Designing a minibinder against archease

Target, archease (possibly a single domain of the protein): MKKYELIDHTADIAIKAYGKNLSEAFENAAKAMFDIITDSSEVDSIGQYDVELEAPDLEQLLVDWLSELLYLNTARNQVFGFFKVELDEKKSKLKAKVFGDKFDLSKHKIGAEIKAVTYHMLEVRKKRPFHVQVLFDI

Starting binder, 65 residues: QVELTPFLLKIIRRIEEYMVRKNKGKITHRVFRRNSDGTVDGYKIEIYYNKKTGKFRVIIRRLKV

A model of the two together, with the target as the first chain:
């Protein structure tokens, strides 16, 4: 007879990120994602990645944006703390510079593991007040 | 060749629900999973939605990581 068992209680996390324009909302969504991943750790800008994406619409572009960063986290062990996004809203194109560091337990805390950016609760508000919304699979 | 784990099934279901709600014919999505041994599996998920029949076609490929 076992003495105890572990109960899985991981819950998915939805964010709503705001900005003075849609580019800033995309930046703040990425900031929120890495705050979840690093338990709001300070992340120094030791390195930089350039990201260029094109999608059929802005909703897909948001998913692709966050999923590219999640790829860099998952496959390359990177964490980011500063994001500069330039959107071409009409063409649904994104150019970005992202700044961060290799994950290091001496510098960064462990937050929640994000397994995927999902299409659940996905929203892009294209007029003031600008915001984006998305749910992460934890 | 690609096992449909609970992880992949949950992702696929959420894409399908979105495709119906937004009437989208095709979505391509990439996901990555870190394994306990430190290796990373990557998947490319392509879903086609036929509005006329209500049917989905799902293609999953492994990505080299």
């Amino acid at each position: 007879m076992k003495k105890y068992e572990l109960i899985d209680h991981t819950a998915d996390i939805a964010i709503k990120a705001y900005g003075k324009n849609l580019s800033e909302a995309f930046e703040n969504a990425a900031k929120a994602m890495f705050d979840i991943i690093t338990d709001s750790s300070e992340v120094d800008s030791i390195g930089q990645y350039d990201v260029e994406l094109e999608a059929p619409d802005l909703e897909q572009l948001l998913v692709d944006w966050l999923s590219e960063l999640l790829y860099l986290n998952t496959a390359r062990n990177q964490v980011f703390g500063f994001f500069k996004v330039e959107l071409d809203e009409k063409k649904s194109k994104l150019k970005a510079k992202v700044f961060g560091d290799k994950f290091d337990l001496s510098k960064h805390k462990i937050g929640a593991e994000i397994k995927a950016v999902t299409y659940h609760m996905l929203e892009v508000r294209k007029k003031r007040p600008f915001h984006v919304q998305v749910l992460f699979d934890i | 060749q690609v096992e449909l784990t609970p992880f992949l099934l949950k992702i696929i279901r959420r894409i399908e629900e979105y495709m119906v709600r937004k009437n989208k014919g095709k979505i391509t999505h990439r996901v990555f999973r870190r394994n306990s041994d430190g290796t990373v599996d990557g998947y490319k998920i392509e879903i086609y939605y036929n509005k006329k029949t209500g049917k989905f076609r799902v293609i999953i490929r492994r990505l080299k990581v």

The site spans a helical stretch of the target, from E59 to A75, and the strand and loop residues from E113 to E123, with D12, D57, L135 and D137 also taking part. The binder meets it mainly with its first helix and first strand, helped by a loop and the second strand. All structures here are models, so every effect on binding is a prediction rather than a measurement.

Each trial alters the best design so far and is compared with it. A replacement is carried forward only when it is predicted to improve binding.

Trial 1. V40N replaces a valine in the binder's second strand that packs against target T74 and A75. The variant is predicted to bind much worse. Asparagine keeps its contact with T74 and forms a hydrogen bond to that residue's backbone, but no longer packs on A75. Elsewhere, binder R14 gains a salt bridge to target D137, while binder K10 stops packing there. The new polar bonds probably cannot repay the loss of valine's branched, nonpolar surface.

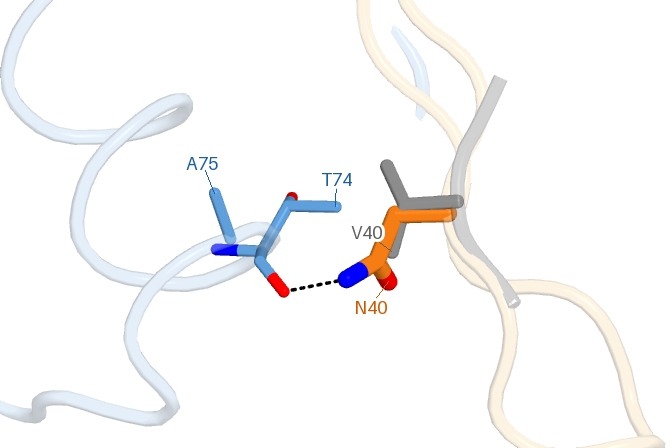
V40N beside target T74 and A75, with the old side chain in gray, the new one in orange and target residues in blue. Dashes in these pictures mark polar contacts in a single prediction; the text counts only contacts that most of the models share.

Trial 2. T28H changes a first-strand threonine that only grazes target Q60 and Y119. This replacement is predicted to impair binding severely. Histidine brushes the same residues just as lightly, so the contacts do not explain the loss.

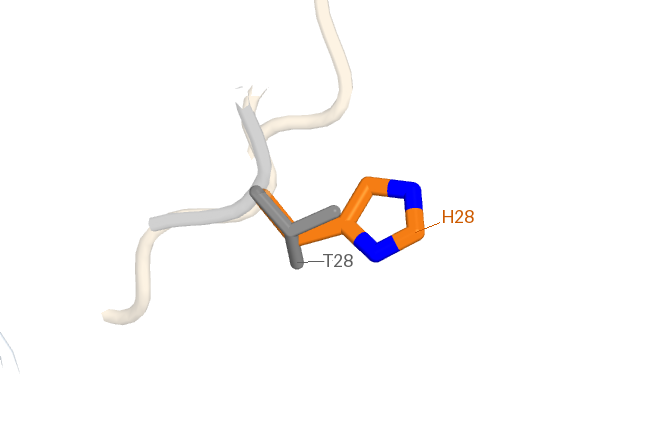
T28H, with no target residue near enough to be drawn.

Trial 3. R21S shortens an arginine in the first helix that lightly touches target Y119 and L122. Predicted binding is about the same. Serine makes no lasting contact with the target, which suggests that the arginine contributes little.

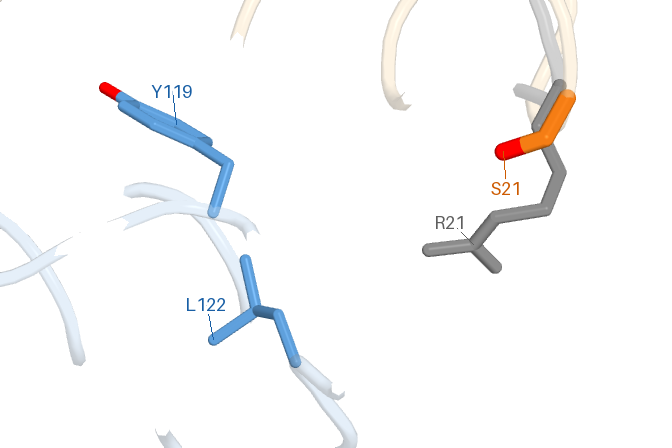
R21S with target Y119 and L122.

Trial 4. R34K replaces a first-strand arginine that packs on target T74 and hydrogen-bonds to the backbone of N73 and T74. The variant is predicted to bind about as well as before. Lysine loses the hydrogen bonds but keeps the packing. Its length and positive charge, both shared with arginine, may be enough at this position.

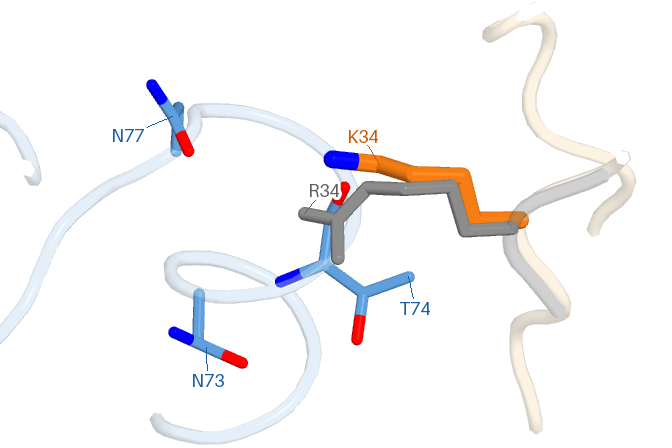
R34K with target N73, T74 and N77.

Trial 5. K24R alters a loop lysine that forms a salt bridge with target D57. It is predicted to bind worse. Arginine makes the same salt bridge, leaving no clear cause in the contacts. Preserving a charge pair does not guarantee an equivalent design.

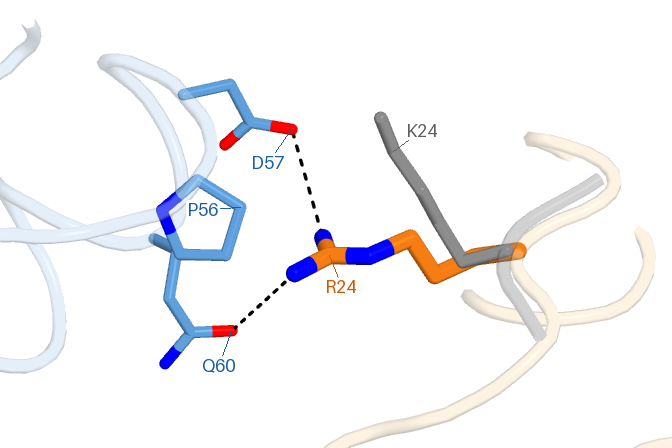
K24R with target P56, D57 and Q60.

Trial 6. K10R changes a first-helix lysine that forms salt bridges with target D12 and D137 and also packs on D137. The replacement is predicted to improve binding and is carried forward. Arginine keeps the D137 bridge, gives up D12 and lies near the like charge of target K115. Around it, binder F7 gains packing on target A116, binder I11 packs on target D137, and binder R14 forms a salt bridge with that same aspartate. The benefit may therefore come from a better seating of the helix as a whole.

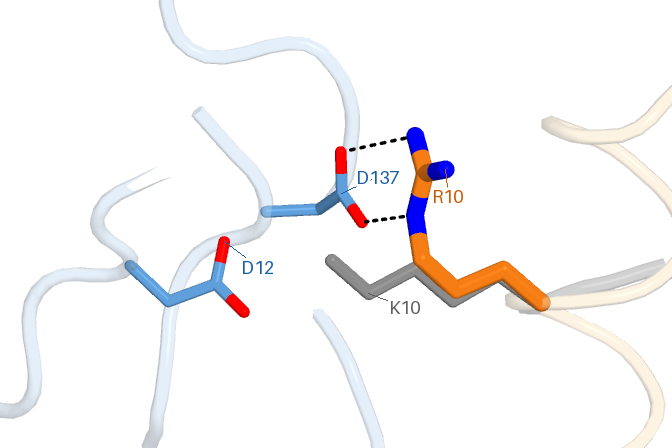
K10R with target D12 and D137.

Trial 7. I11V trims a first-helix isoleucine that now packs on target A116 and D137. Binding is predicted to be essentially unchanged. Valine, one carbon smaller, barely reaches A116, so the full extent of the isoleucine's packing appears dispensable.

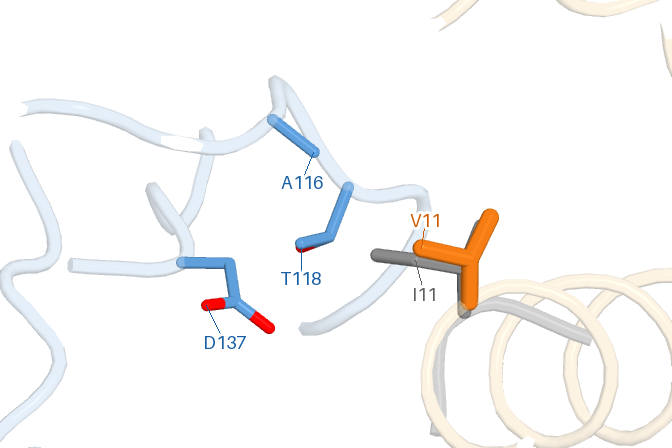
I11V with target A116, T118 and D137.

Trial 8. F32M replaces a first-strand phenylalanine that rests against target Y71 and T74. A much worse binder is predicted. Methionine packs on the same residues, and binder V65 gains contact with target A75. The likely difference is shape: a flexible chain cannot offer the broad, rigid face that an aromatic ring presents to a tyrosine.

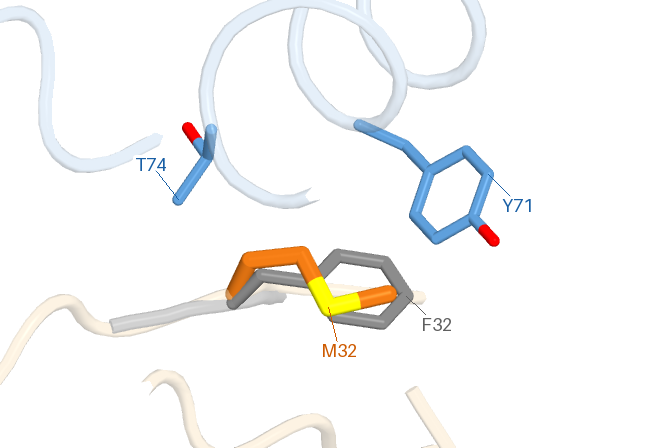
F32M with target Y71 and T74.

Trial 9. I15R puts arginine in place of a first-helix isoleucine that packs on target Y119. The variant is predicted to bind far worse, and modeling finds no reliable placement for it on the target. There are thus no new contacts to interpret. Binder Y18, I27 and H29 also gather around Y119, and a long, charged side chain is plausibly hard to bury among them.

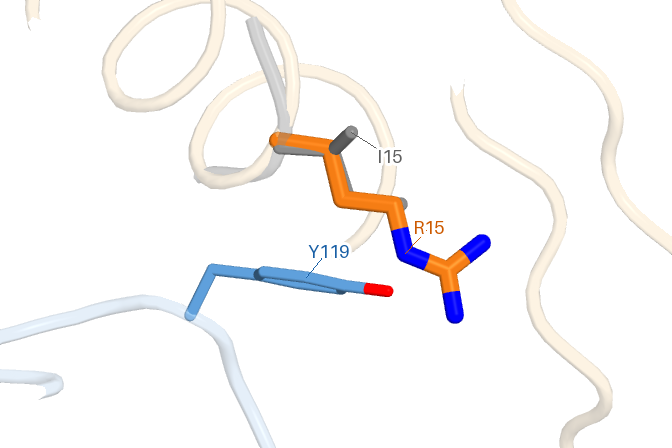
I15R with target Y119.

Trial 10. Y18S/V40A shrinks two side chains: the first-helix tyrosine that packs on target Y119 and L122, and the second-strand valine on target T74 and A75. Together they are predicted to impair binding greatly. The position of the binder becomes uncertain. Removing packing surface from separate parts of the interface is a likely cause, but this trial cannot divide the effect between the replacements.

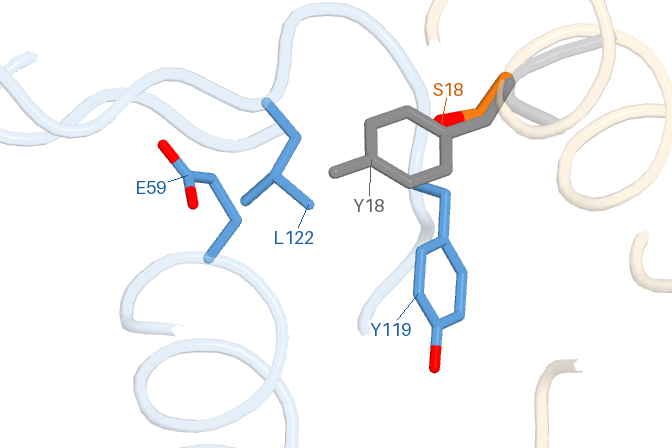
Y18S with target E59, Y119 and L122, the variant being overlaid on the earlier design's pose.

Trial 11. R34S replaces the first-strand arginine, which in the best design so far packs on target T74 and hydrogen-bonds to the N73 backbone. Predicted binding is much worse, and no dependable bound arrangement emerges. Since lysine is tolerated without the hydrogen bonds, serine probably lacks the necessary reach, positive charge or both.

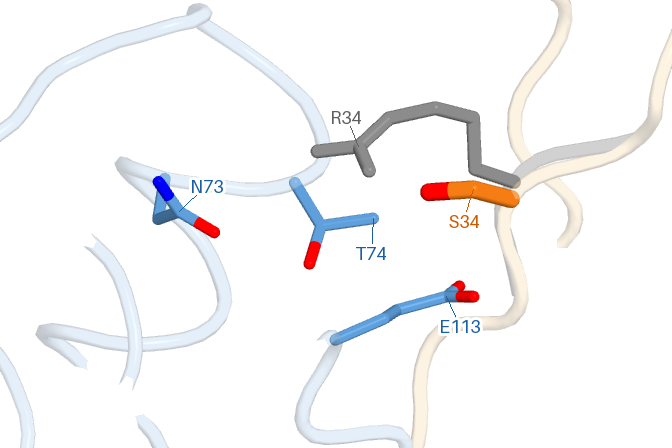
R34S with target N73, T74 and E113, the variant being overlaid on the earlier design's pose.

Trial 12. I59P changes a binder loop residue that has no steady contact with the target. The variant is predicted to bind better, and P59 joins R10 in the best design so far. Proline makes no steady contact either, so the interface offers no explanation. Its ring restricts the backbone and might favor a useful loop shape, but that is conjecture.

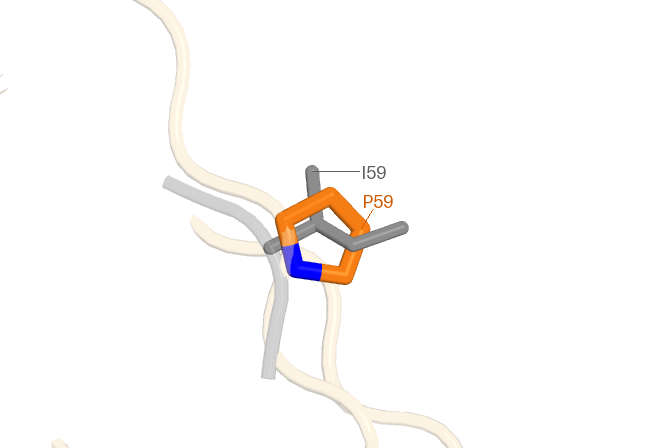
I59P, with no target residue close enough to appear.

Trial 13. R34T returns to the arginine that lies on target T74 and bonds to the N73 backbone. This replacement is predicted to impair binding sharply. The model cannot place the binder with confidence. Threonine is slightly larger than serine but still short and uncharged, consistent with a need for a long, basic side chain.

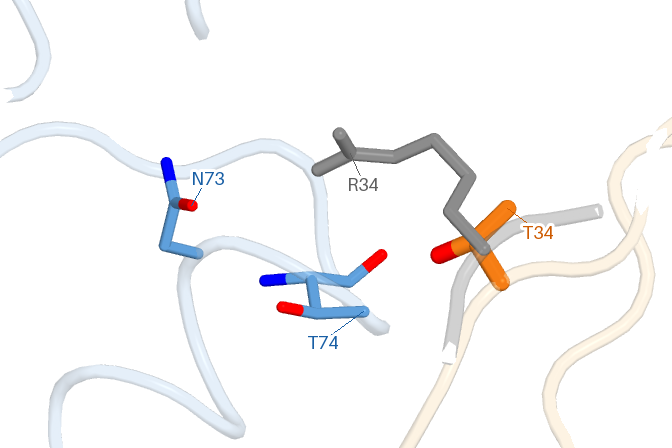
R34T with target N73 and T74.

Trial 14. R34S is tried again, now alongside P59, removing the same arginine contacts with target N73 and T74. The variant is predicted to bind far worse. This time a bound arrangement is available, and serine scarcely touches T74. That supports the inference that position 34 needs enough length to pack there, although length and charge remain unseparated.

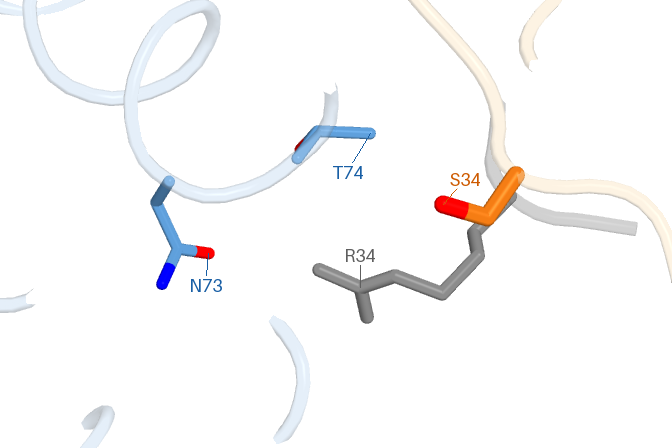
R34S with target N73 and T74.

Trial 15. F32M is also repeated with P59 present, replacing the ring that packs on target Y71 and T74. Once more, the change is predicted to impair binding severely. Methionine retains both neighbors, while binder R10 gains packing on target D137 and binder H29 a hydrogen bond to target Y119. However, binder F7 loses its packing on target A116, I11 its packing on target D137, and R33 a salt bridge to target E113. These shifts differ from those in trial 8, so the missing ring is the likelier common cause.

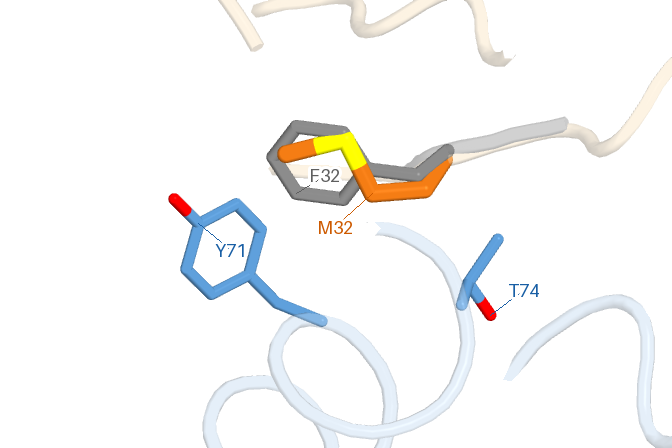
F32M with target Y71 and T74.

Trial 16. V40A, on its own, shortens the valine that packs on target T74 and A75. It is predicted to bind much worse. Alanine still touches both residues, though binder R33 loses its salt bridge to target E113. With asparagine also disfavored, the position seems to need valine's nonpolar bulk, and perhaps its preference for strands. This replacement alone could account for trial 10, so the importance of Y18 remains unsettled.

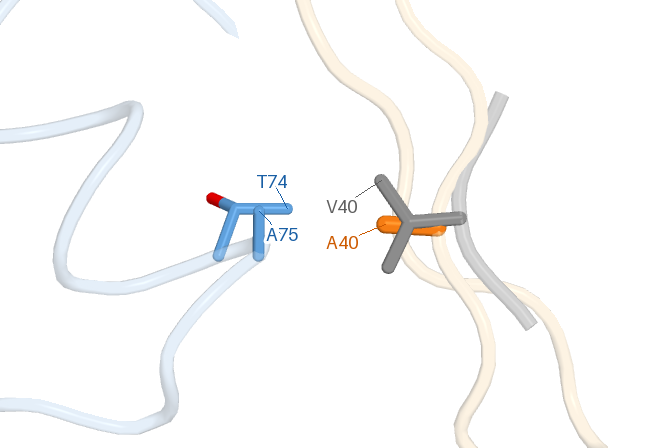
V40A with target T74 and A75.

Trial 17. R14Y/F32W replaces a first-helix arginine that packs on target T118 and forms salt bridges with D12 and D137, together with the phenylalanine on target Y71 and T74. The pair is predicted to improve binding, and both replacements are carried forward. Binder Y14 gives up the salt bridges and packs on target T118 and H120. Binder W32 keeps target Y71 and exchanges T74 for S67. Binder R21 and K22 also gain salt bridges to target E123. Broader aromatic packing may outweigh the lost charge pairs, but neither replacement is tested alone, so neither can be given the credit.

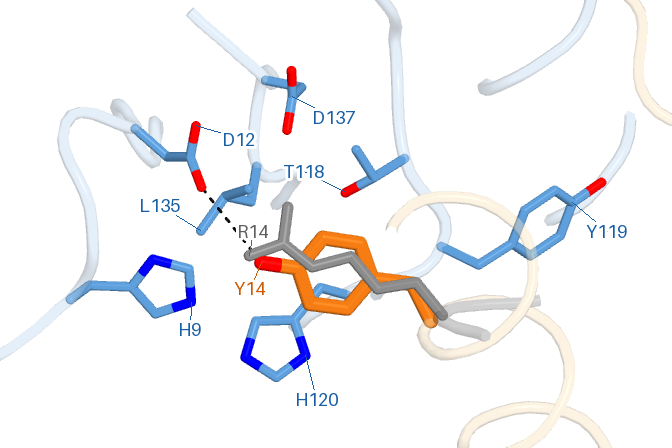
R14Y with target H9, D12, T118, Y119, H120, L135 and D137.

Trial 18. R21N replaces the first-helix arginine that now pairs with target E123. No appreciable change in binding is predicted. Asparagine has no steady target contact, and binder K22 loses its bridge to E123 as well. These charge pairs therefore seem to add little and are unlikely to explain the gain in trial 17.

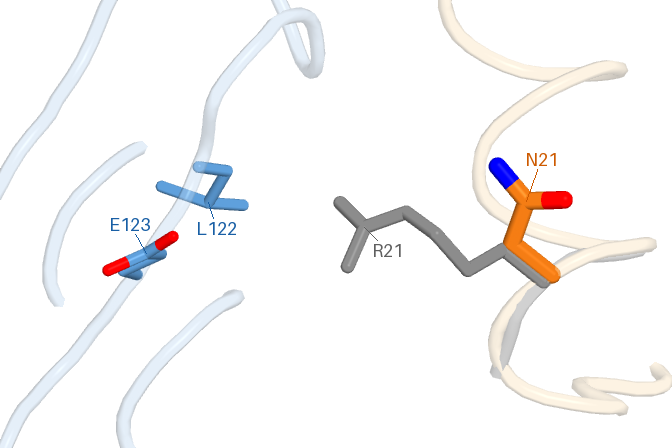
R21N with target L122 and E123.

Trial 19. T28I changes the first-strand threonine, which now grazes target D64 and Y119. The variant is predicted to bind about equally well. Isoleucine touches the same residues lightly, and the bridge from binder K22 to target E123 again disappears. Threonine and isoleucine both branch at the beta carbon, a feature that suits strands and that histidine lacks. Position 28 may thus matter more for the binder's shape than for its contacts.

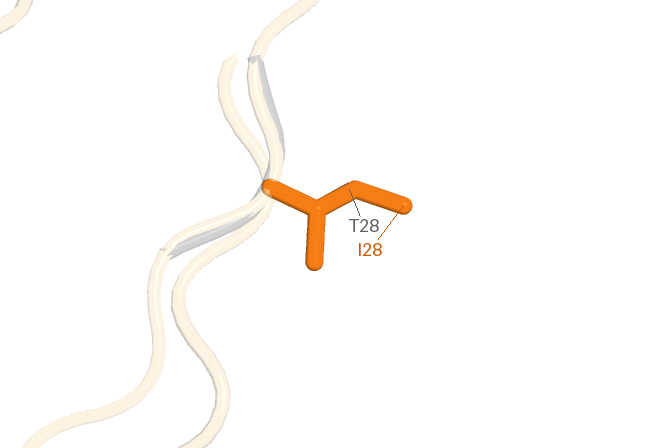
T28I, with no target residue within drawing distance.

The best design overall comes from trial 17 and carries K10R/R14Y/F32W/I59P. It is predicted to bind far better than the starting design, and its interface is modeled with confidence.

Final binder: QVELTPFLLRIIRYIEEYMVRKNKGKITHRVWRRNSDGTVDGYKIEIYYNKKTGKFRVPIRRLKV

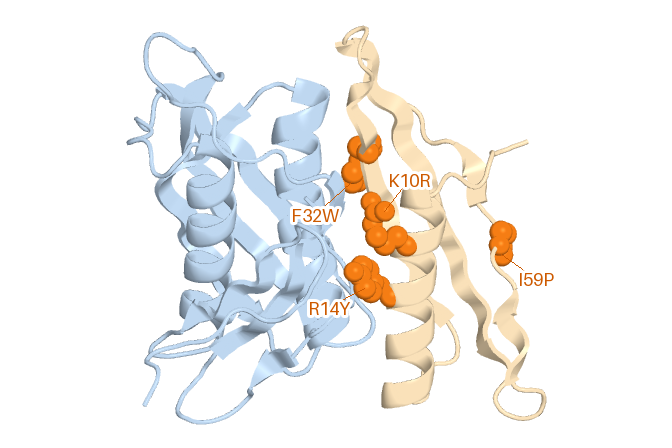
The whole final complex, with the target in pale blue, the binder in pale orange and side chains that differ from the start as orange spheres.

Against this target, the predictions favor well-shaped packing in two regions. On the helical stretch from target S67 to A75, they favor an aromatic ring at binder position 32, a long, basic residue at 34 and valine at 40. Methionine at 32, serine or threonine at 34, and alanine or asparagine at 40 are best avoided. Around target T118, Y119 and H120, they favor isoleucine over arginine at binder position 15, and tyrosine at 14 when combined with tryptophan at 32. Binder Y18, I27 and H29 complete the modeled contacts with target Y119, though none is tested individually.

Charged residues need to be judged by position. Predicted binding favors arginine at binder position 10, facing target D137, but lysine at 24, facing target D57, while the salt bridges to target E123 appear optional. Binder position 21 tolerates small polar residues, and 11 tolerates valine. Where there is little direct contact, the predictions favor proline at 59 and threonine or isoleucine, rather than histidine, at 28.